# Side-chain swaps in a minibinder for a SUKH superfamily protein

The surface we are looking at belongs to a SUKH superfamily protein from Novosphingobium sp. PhB165. It combines small hydrophobic patches with loops rich in aspartate, and a helical minibinder of 91 residues covers it. All the structures and binding outcomes here come from computation, and none from measurement.

Target sequence: MFAELDADLNGDPVLVAGPALESQIDAIQAFAGFPLSPSYREFVKRFGAALVGPYPVYGSGASDAMSKDDASVIDVTKRFRSDGWPYSDRSLVVSTDHAGNAIMLDEKGSIHRYDHDAGTIEFISSSFESFVQWCLTK

Starting binder: HNYAKQFLGKVPNMTPKEVIEVLEEIKEYLKREVGELAKSLPEEERKSVEKLIGLFYLRSNEAKRKGELTEEEIEKIAELLEAIEGYVERS

Predicted starting complex, target first:
Amino acid sequence: MFAELDADLNGDPVLVAGPALESQIDAIQAFAGFPLSPSYREFVKRFGAALVGPYPVYGSGASDAMSKDDASVIDVTKRFRSDGWPYSDRSLVVSTDHAGNAIMLDEKGSIHRYDHDAGTIEFISSSFESFVQWCLTK
Amino acid sequence: HNYAKQFLGKVPNMTPKEVIEVLEEIKEYLKREVGELAKSLPEEERKSVEKLIGLFYLRSNEAKRKGELTEEEIEKIAELLEAIEGYVERS
Repeated sequence: MFAELDADLNGDPVLVAGPALESQIDAIQAFAGFPLSPSYREFVKRFGAALVGPYPVYGSGASDAMSKDDASVIDVTKRFRSDGWPYSDRSLVVSTDHAGNAIMLDEKGSIHRYDHDAGTIEFISSSFESFVQWCLTK
Repeated sequence: HNYAKQFLGKVPNMTPKEVIEVLEEIKEYLKREVGELAKSLPEEERKSVEKLIGLFYLRSNEAKRKGELTEEEIEKIAELLEAIEGYVERS
């Protein structure tokens, strides 16, 4: 799993936060209030967080290349919920796009983007693994 | 080109709101002009440029959300622009 992401990162340590502890992953799941998809758990375990193609993908902490402020998926999700973003109260905000729109992982393991300018929810992928592929091809 | 120099040269005379507006203009330039140029680059260079652009978006969106930037944040953004411009100049 994640062979194309490994190639994309090319061993550059500034692009990843580093492997996460099981307790950090459990904290994310406790915050989310639903079981984390296996692929997202594996992503956080192996990378912590990463720049996937041009997309920041949040997890347990910040990579050196990404901003250190609001770097964990918990912190980012809290911020979007505090700002009143639709759908964010039942999801994890695992990424953002070029315009700062929330890209969210829900309890079904599906990925959606809320386009704030259009006021619409957009389906991205049915799984986190597919979302990683979407980031790498976009 | 030379957005990094122009940005650093202008910031001391701008309000935080004006700095954020300039960053929004640069985002559009990167999306429109550099995004098209990147498609013609070898795959490794394209990936590198795309990552730098993604980091620029991330930091620009944070600045817009916070309404201001520190000097350290301004310097990081300028470093990203300089790196991106290096690829543009080589093309």

The binder's third helix supplies most of the contacts, running from the target's Asp8 and Leu51 to its Asp69 and His98. We compare each mutant with the template, meaning the best design so far.

## L8F

Leu8, in the binder's first helix, has no steady contact with the target. With phenylalanine there, predicted affinity decreases sharply. The mutant cannot be placed reliably on the target, and the contacts do not explain why.

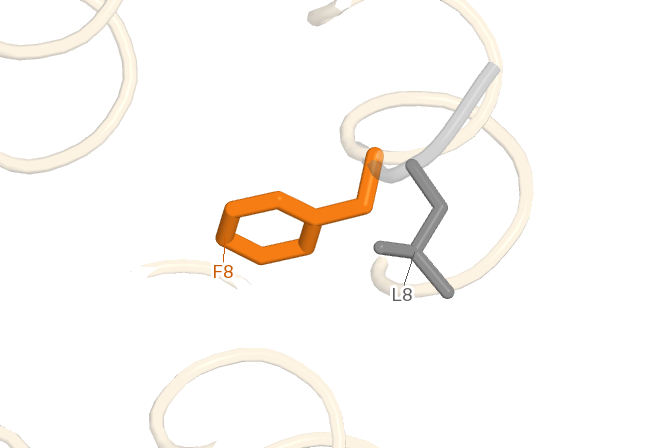
L8F laid onto the template's pose, with the old side chain gray and the new one orange; target residues, blue in these close-ups, are too distant to appear. Only one of the repeated predictions is pictured each time, with dashes for its possible hydrogen bonds; the text follows the consensus of the predictions, so the two can differ.

## P12A

The binder's Pro12, also in the first helix, likewise has no lasting target contact. Alanine brings a large decrease in predicted affinity and leaves the binding mode uncertain. Proline restricts the backbone, so its contribution may be to local shape.

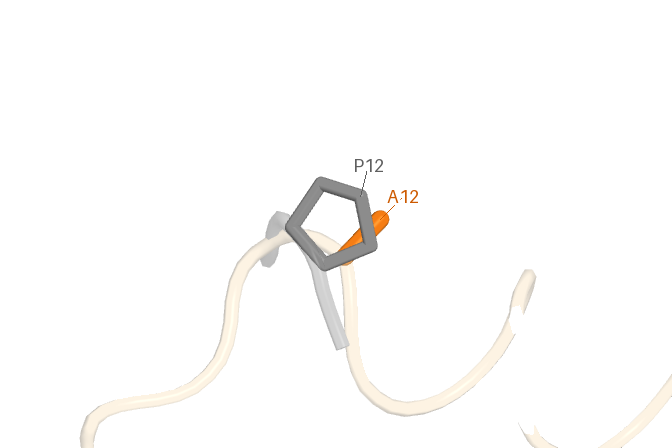
P12A laid onto the template's pose, with no target residue near enough to draw.

## L58F/I74V

The binder's Leu58, in the third helix, rests against the target's Pro56 and Met66, while Ile74, in the fourth, makes no steady target contact. Predicted affinity decreases steeply for this pair, and no dependable complex emerges. The ring might crowd the interface, or valine might loosen the binder's fold; we cannot separate the two.

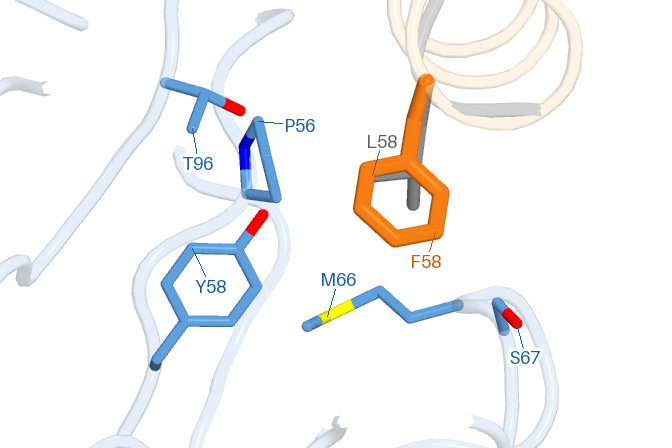
L58F laid onto the template's pose, beside target Pro56, Tyr58, Met66, Ser67 and Thr96.

## K27M

From the binder's second helix, Lys27 donates a hydrogen bond to the backbone of target His98. Swapping in methionine greatly decreases predicted affinity, and the placement becomes unreliable. Methionine has similar reach but cannot donate that bond, which may matter in this template.

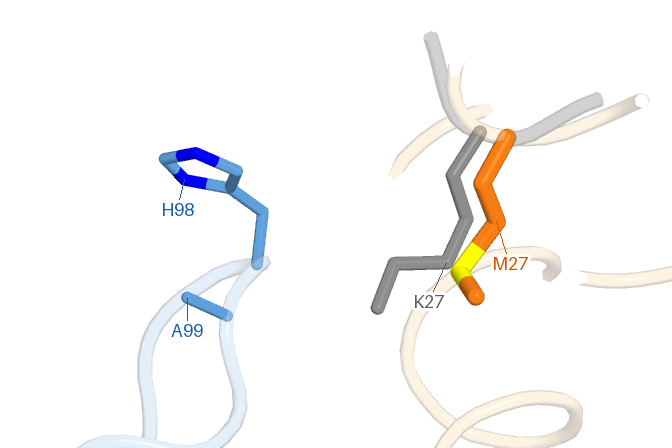
K27M with target His98 and Ala99.

## N61Q

The binder's Asn61, in the third helix, also hydrogen-bonds to the backbone of target His98, and lies against Gly100. Glutamine keeps the amide and adds a carbon. The result is a large decrease in predicted affinity, with no trustworthy pose. Perhaps the longer side chain overshoots its partner.

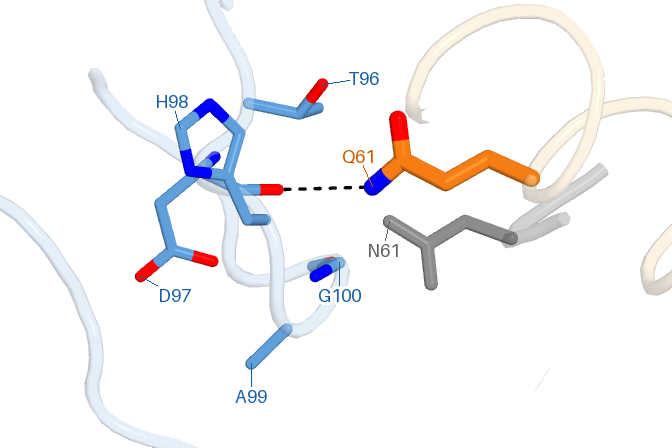
N61Q with the target's loop from Thr96 to Gly100.

## E50K

Glu50, in the binder's third helix, only grazes target Pro54. With the charge reversed, predicted affinity increases. Lys50 lies along target Lys138 and hydrogen-bonds to its backbone, while the binder's Lys27 gives up its bond to His98. Lys138 ends the target sequence shown, and a positive side chain plausibly suits the backbone oxygens there. This mutant becomes the template.

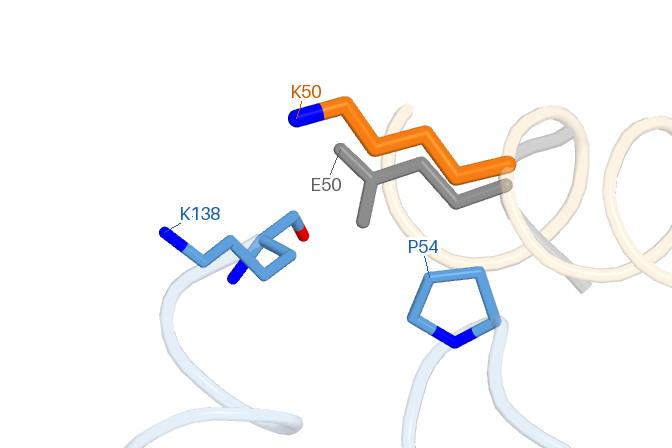
E50K with target Pro54 and Lys138.

## K51P

Next door, the binder's Lys51 forms a salt bridge with target Asp8, leans on Leu15 and Leu51, and hydrogen-bonds to the backbone of Leu51 and Gly53. Proline leaves predicted affinity essentially unchanged.

It keeps the contacts with those leucines but loses the polar bonds. Elsewhere, the binder's Lys47 reaches Asp8, Lys27 regains its bond to His98, and Lys31 settles against that histidine. These gains may offset the loss. We keep the template.

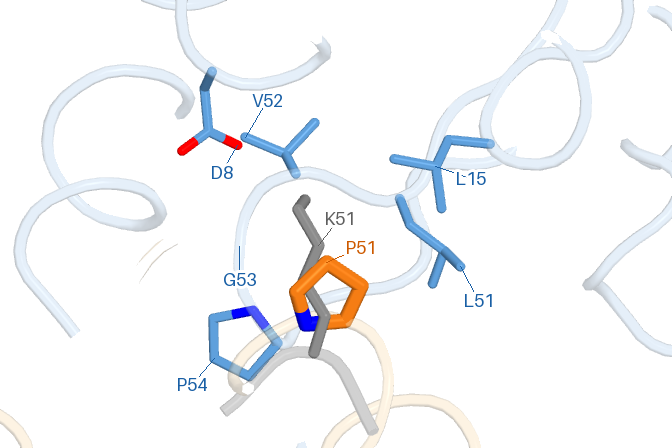
K51P with target Asp8, Leu15 and Leu51 through Pro54.

## E62Y

The binder's Glu62, further along the third helix, hydrogen-bonds to target Ser67 and presses against Asp69, a like charge. For the tyrosine mutant, predicted affinity decreases sharply. The ring still touches Asp69, but the Ser67 bond is gone, as is the salt bridge from binder Lys66 to Asp69. A bulky ring may disrupt these pairings without offering enough in return.

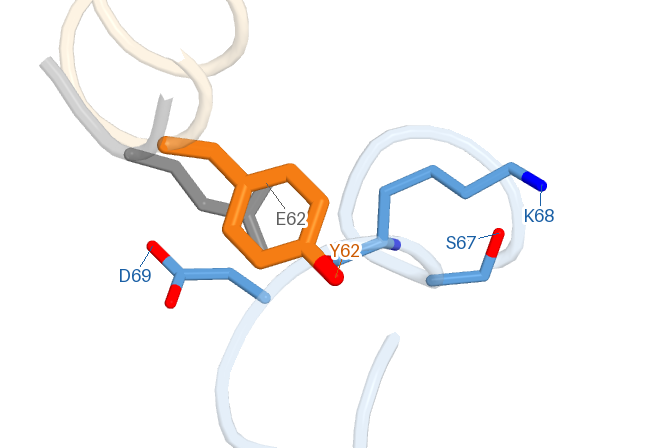
E62Y with target Ser67, Lys68 and Asp69.

## K51L

We return to the binder's Lys51, with its salt bridge to Asp8, its backbone bonds and its contacts with the target's leucines. Leucine causes a large decrease in predicted affinity, and the pose is uncertain. Losing the charge cannot be the whole story, since proline loses it too. Leucine may fit poorly, or may not allow the same compensation.

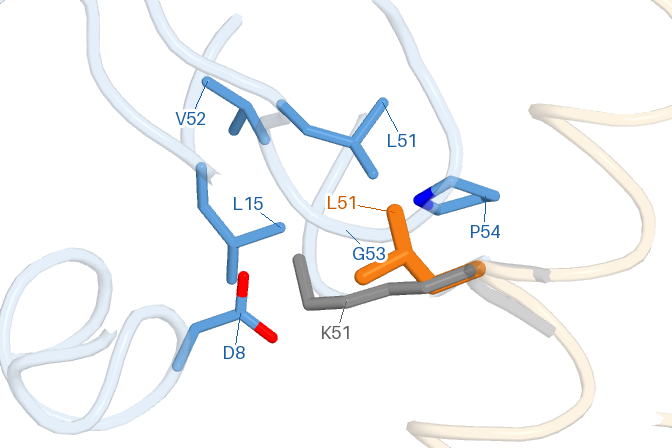
K51L laid onto the template's pose, with target Asp8, Leu15 and Leu51 through Pro54.

## L8F/T15N

Neither the binder's Leu8 nor Thr15, in the loop after the first helix, touches the target steadily. Predicted affinity stays about level, and both new residues remain off the interface. Phe8 is therefore tolerable here, although either Lys50 or Asn15 could account for the difference from L8F alone. The template stays.

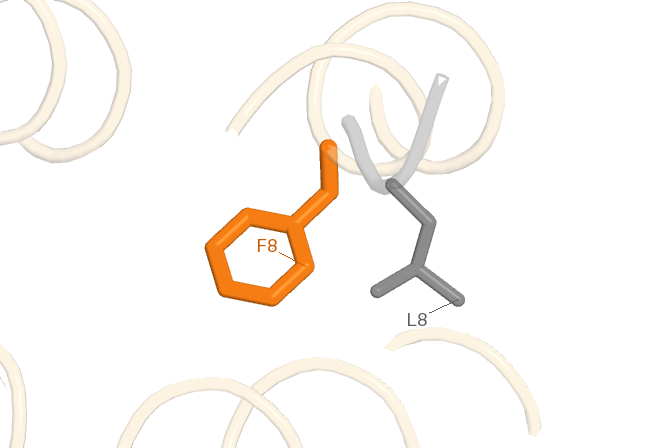
L8F in the L8F/T15N mutant, with no target residue close enough to draw.

## F7Y/L8F

These swaps affect neighbours in the binder's first helix, both without steady target contacts. Predicted affinity hardly moves, and neither new ring engages the target. Both mutants that tolerate Phe8 carry Lys50, hinting that the starting design is simply more fragile, though each also has a second swap. Neither swap is kept.

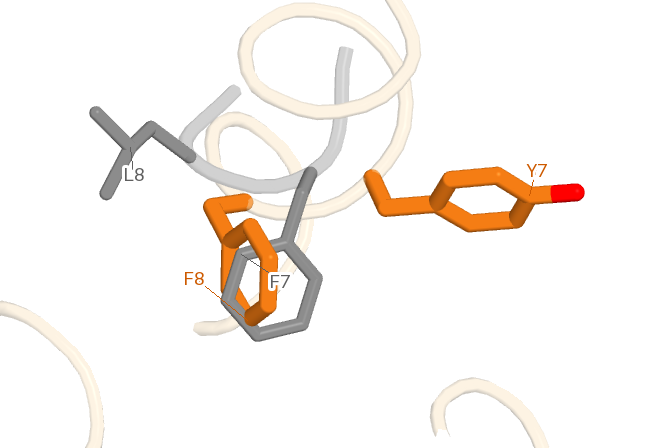
F7Y/L8F, with no target residue within drawing distance.

## L55P/R59Q

In the binder's third helix, Leu55 nestles against target Leu51 and Ala65, and Arg59 hydrogen-bonds to the backbone of Ala65. Together the swaps strongly decrease predicted affinity, and no reliable arrangement is found. Proline could distort the middle of the helix, and glutamine could fall short of Ala65; either might be responsible.

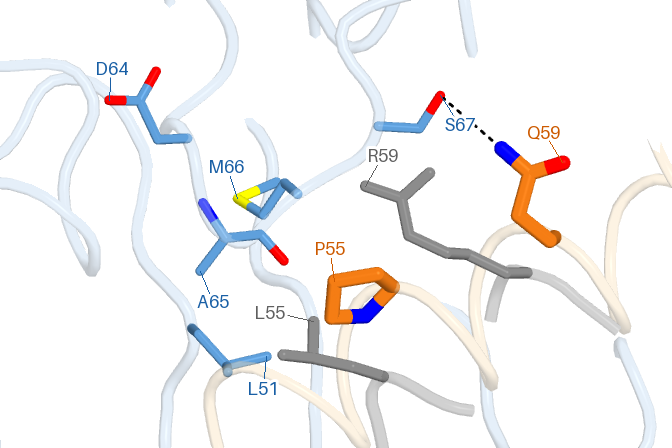
L55P/R59Q with target Leu51 and Asp64 through Ser67.

## L58Q

The binder's Leu58, against target Pro56 and Met66, now becomes glutamine. There is no appreciable change in predicted affinity. Gln58 holds on to Pro56 but loses Met66, and binder Arg59 picks up a contact with Ser67. This site apparently accepts a polar side chain of similar size. The template keeps its leucine.

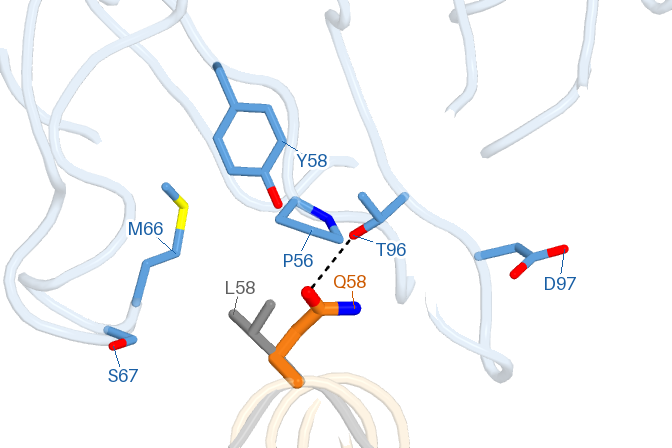
L58Q with target Pro56, Tyr58, Met66, Ser67, Thr96 and Asp97.

## K50D

The binder's Lys50 lies against target Lys138 and bonds to its backbone. With aspartate, predicted affinity decreases greatly and the binder has no settled placement. Aspartate is short and cannot donate that hydrogen bond. Both acids fare worse than lysine here, consistent with a preference for positive charge.

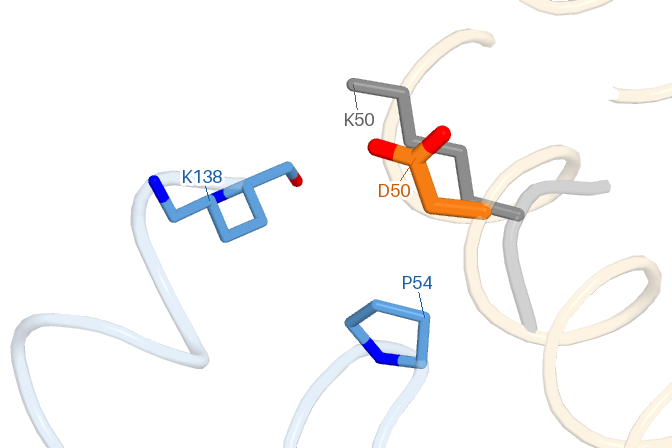
K50D with target Pro54 and Lys138.

## L55M/N61D

The binder's Leu55 contacts target Leu51 and Ala65, and its Asn61 bonds to the backbone of His98. This mutant shows a steep decrease in predicted affinity, with an unreliable pose. Aspartate removes the amide donor and puts negative charge near target Asp97, a plausible penalty, but methionine may contribute too.

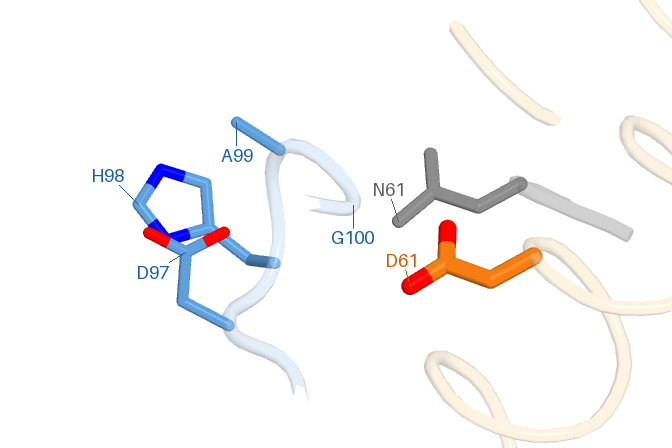
N61D in the L55M/N61D mutant, with target Asp97, His98, Ala99 and Gly100.

## E62I/K66L

The binder's Glu62 bonds to target Ser67 and sits against Asp69, with which binder Lys66 forms a salt bridge. When both become hydrophobic, predicted affinity increases greatly.

Ile62 rests on Asp69, Leu66 only brushes it, and the binder's Pro12 now meets target Ala65 and Met66. Meanwhile, Lys50 and Arg59 lose their hydrogen bonds to the target's backbone, and Leu58 loses Met66.

Relieving the repulsion with Asp69 may help, but tyrosine also removes that charge and fares badly. So the shape of isoleucine, the accompanying leucine or the new Pro12 contacts probably matter as well. Both swaps enter the template.

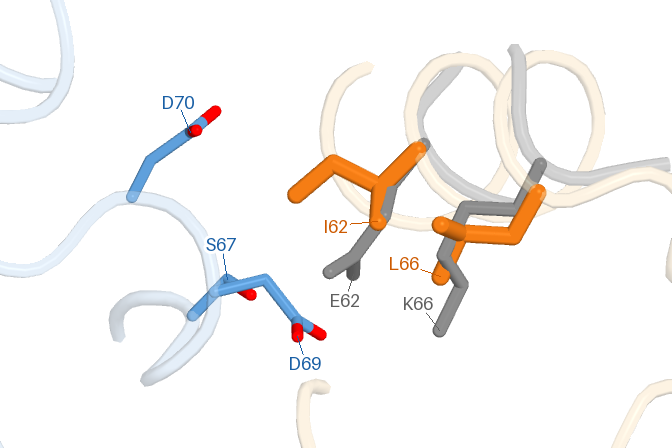
E62I/K66L with target Ser67, Asp69 and Asp70.

## P12S/L55F

In this template, the binder's Pro12 touches target Ala65 and Met66, and Leu55 touches Leu51 and Ala65. Predicted affinity decreases sharply on swapping both. Ser12 trades its nonpolar contacts for a hydrogen bond to the backbone of target Asp64, and Phe55 keeps Ala65 but loses Leu51. The new bond seems a poor substitute for that packing, though we cannot apportion the loss.

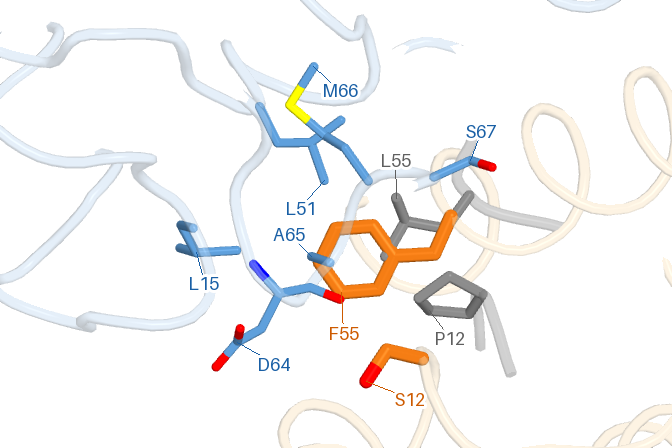
P12S/L55F with target Leu15, Leu51 and Asp64 through Ser67.

## P12A/I62E

Here the binder's Pro12, against target Ala65 and Met66, becomes alanine, and Ile62, against Asp69, reverts to glutamate. We see a large decrease in predicted affinity.

The binder shifts: Ala12 has no steady contact, and Glu62 only skims target Lys68 and Arg79. Binder Lys51 loses its backbone bonds, although Lys50 regains its bond to Lys138 and Leu58 returns to Met66. Lost proline packing and an acid restored to an acidic loop could each drive this.

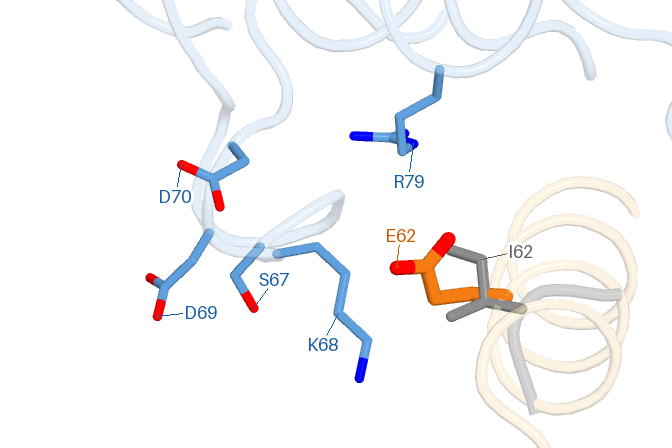
I62E in the P12A/I62E mutant, with target Ser67 through Asp70 and Arg79.

## What this target wants from a binder

The best design is E50K/E62I/K66L. Its predicted affinity is far above that of the starting binder, and its interface is modelled with confidence.

Final binder: HNYAKQFLGKVPNMTPKEVIEVLEEIKEYLKREVGELAKSLPEEERKSVKKLIGLFYLRSNIAKRLGELTEEEIEKIAELLEAIEGYVERS

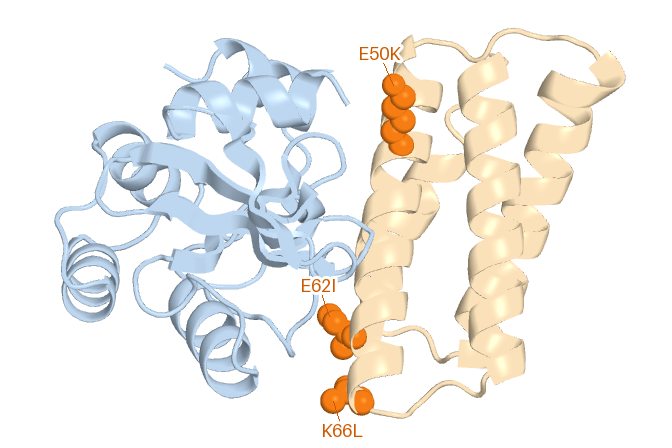
The final complex, with the target pale blue, the binder pale orange and the side chains that differ from the start as orange spheres.

The predictions favor compact nonpolar side chains on the target's hydrophobic patches: binder Pro12 on Ala65 and Met66, Leu55 on Leu51 and Ala65, and Leu58 on Pro56, where glutamine also serves. At target His98, they favor a short amide, Asn61, bonding to the backbone, with the binder's Tyr57 against the histidine. Binder Lys51 suits Asp8 and the nearby leucines and backbone, although proline is tolerated.

Beside target Asp69, the preferred combination is Ile62 with Leu66. The binder's Arg65 also touches target Arg79 despite their like charges, an untested position. Lysine is favored at binder position 50, even though its bond to Lys138 does not persist.

The predictions argue against acids at binder position 50, leucine at 51, glutamine at 61 and tyrosine at 62. Every mutant that replaces Pro12 or Leu55, or puts an aromatic ring at 58, also fares poorly, though most of that evidence comes from paired swaps.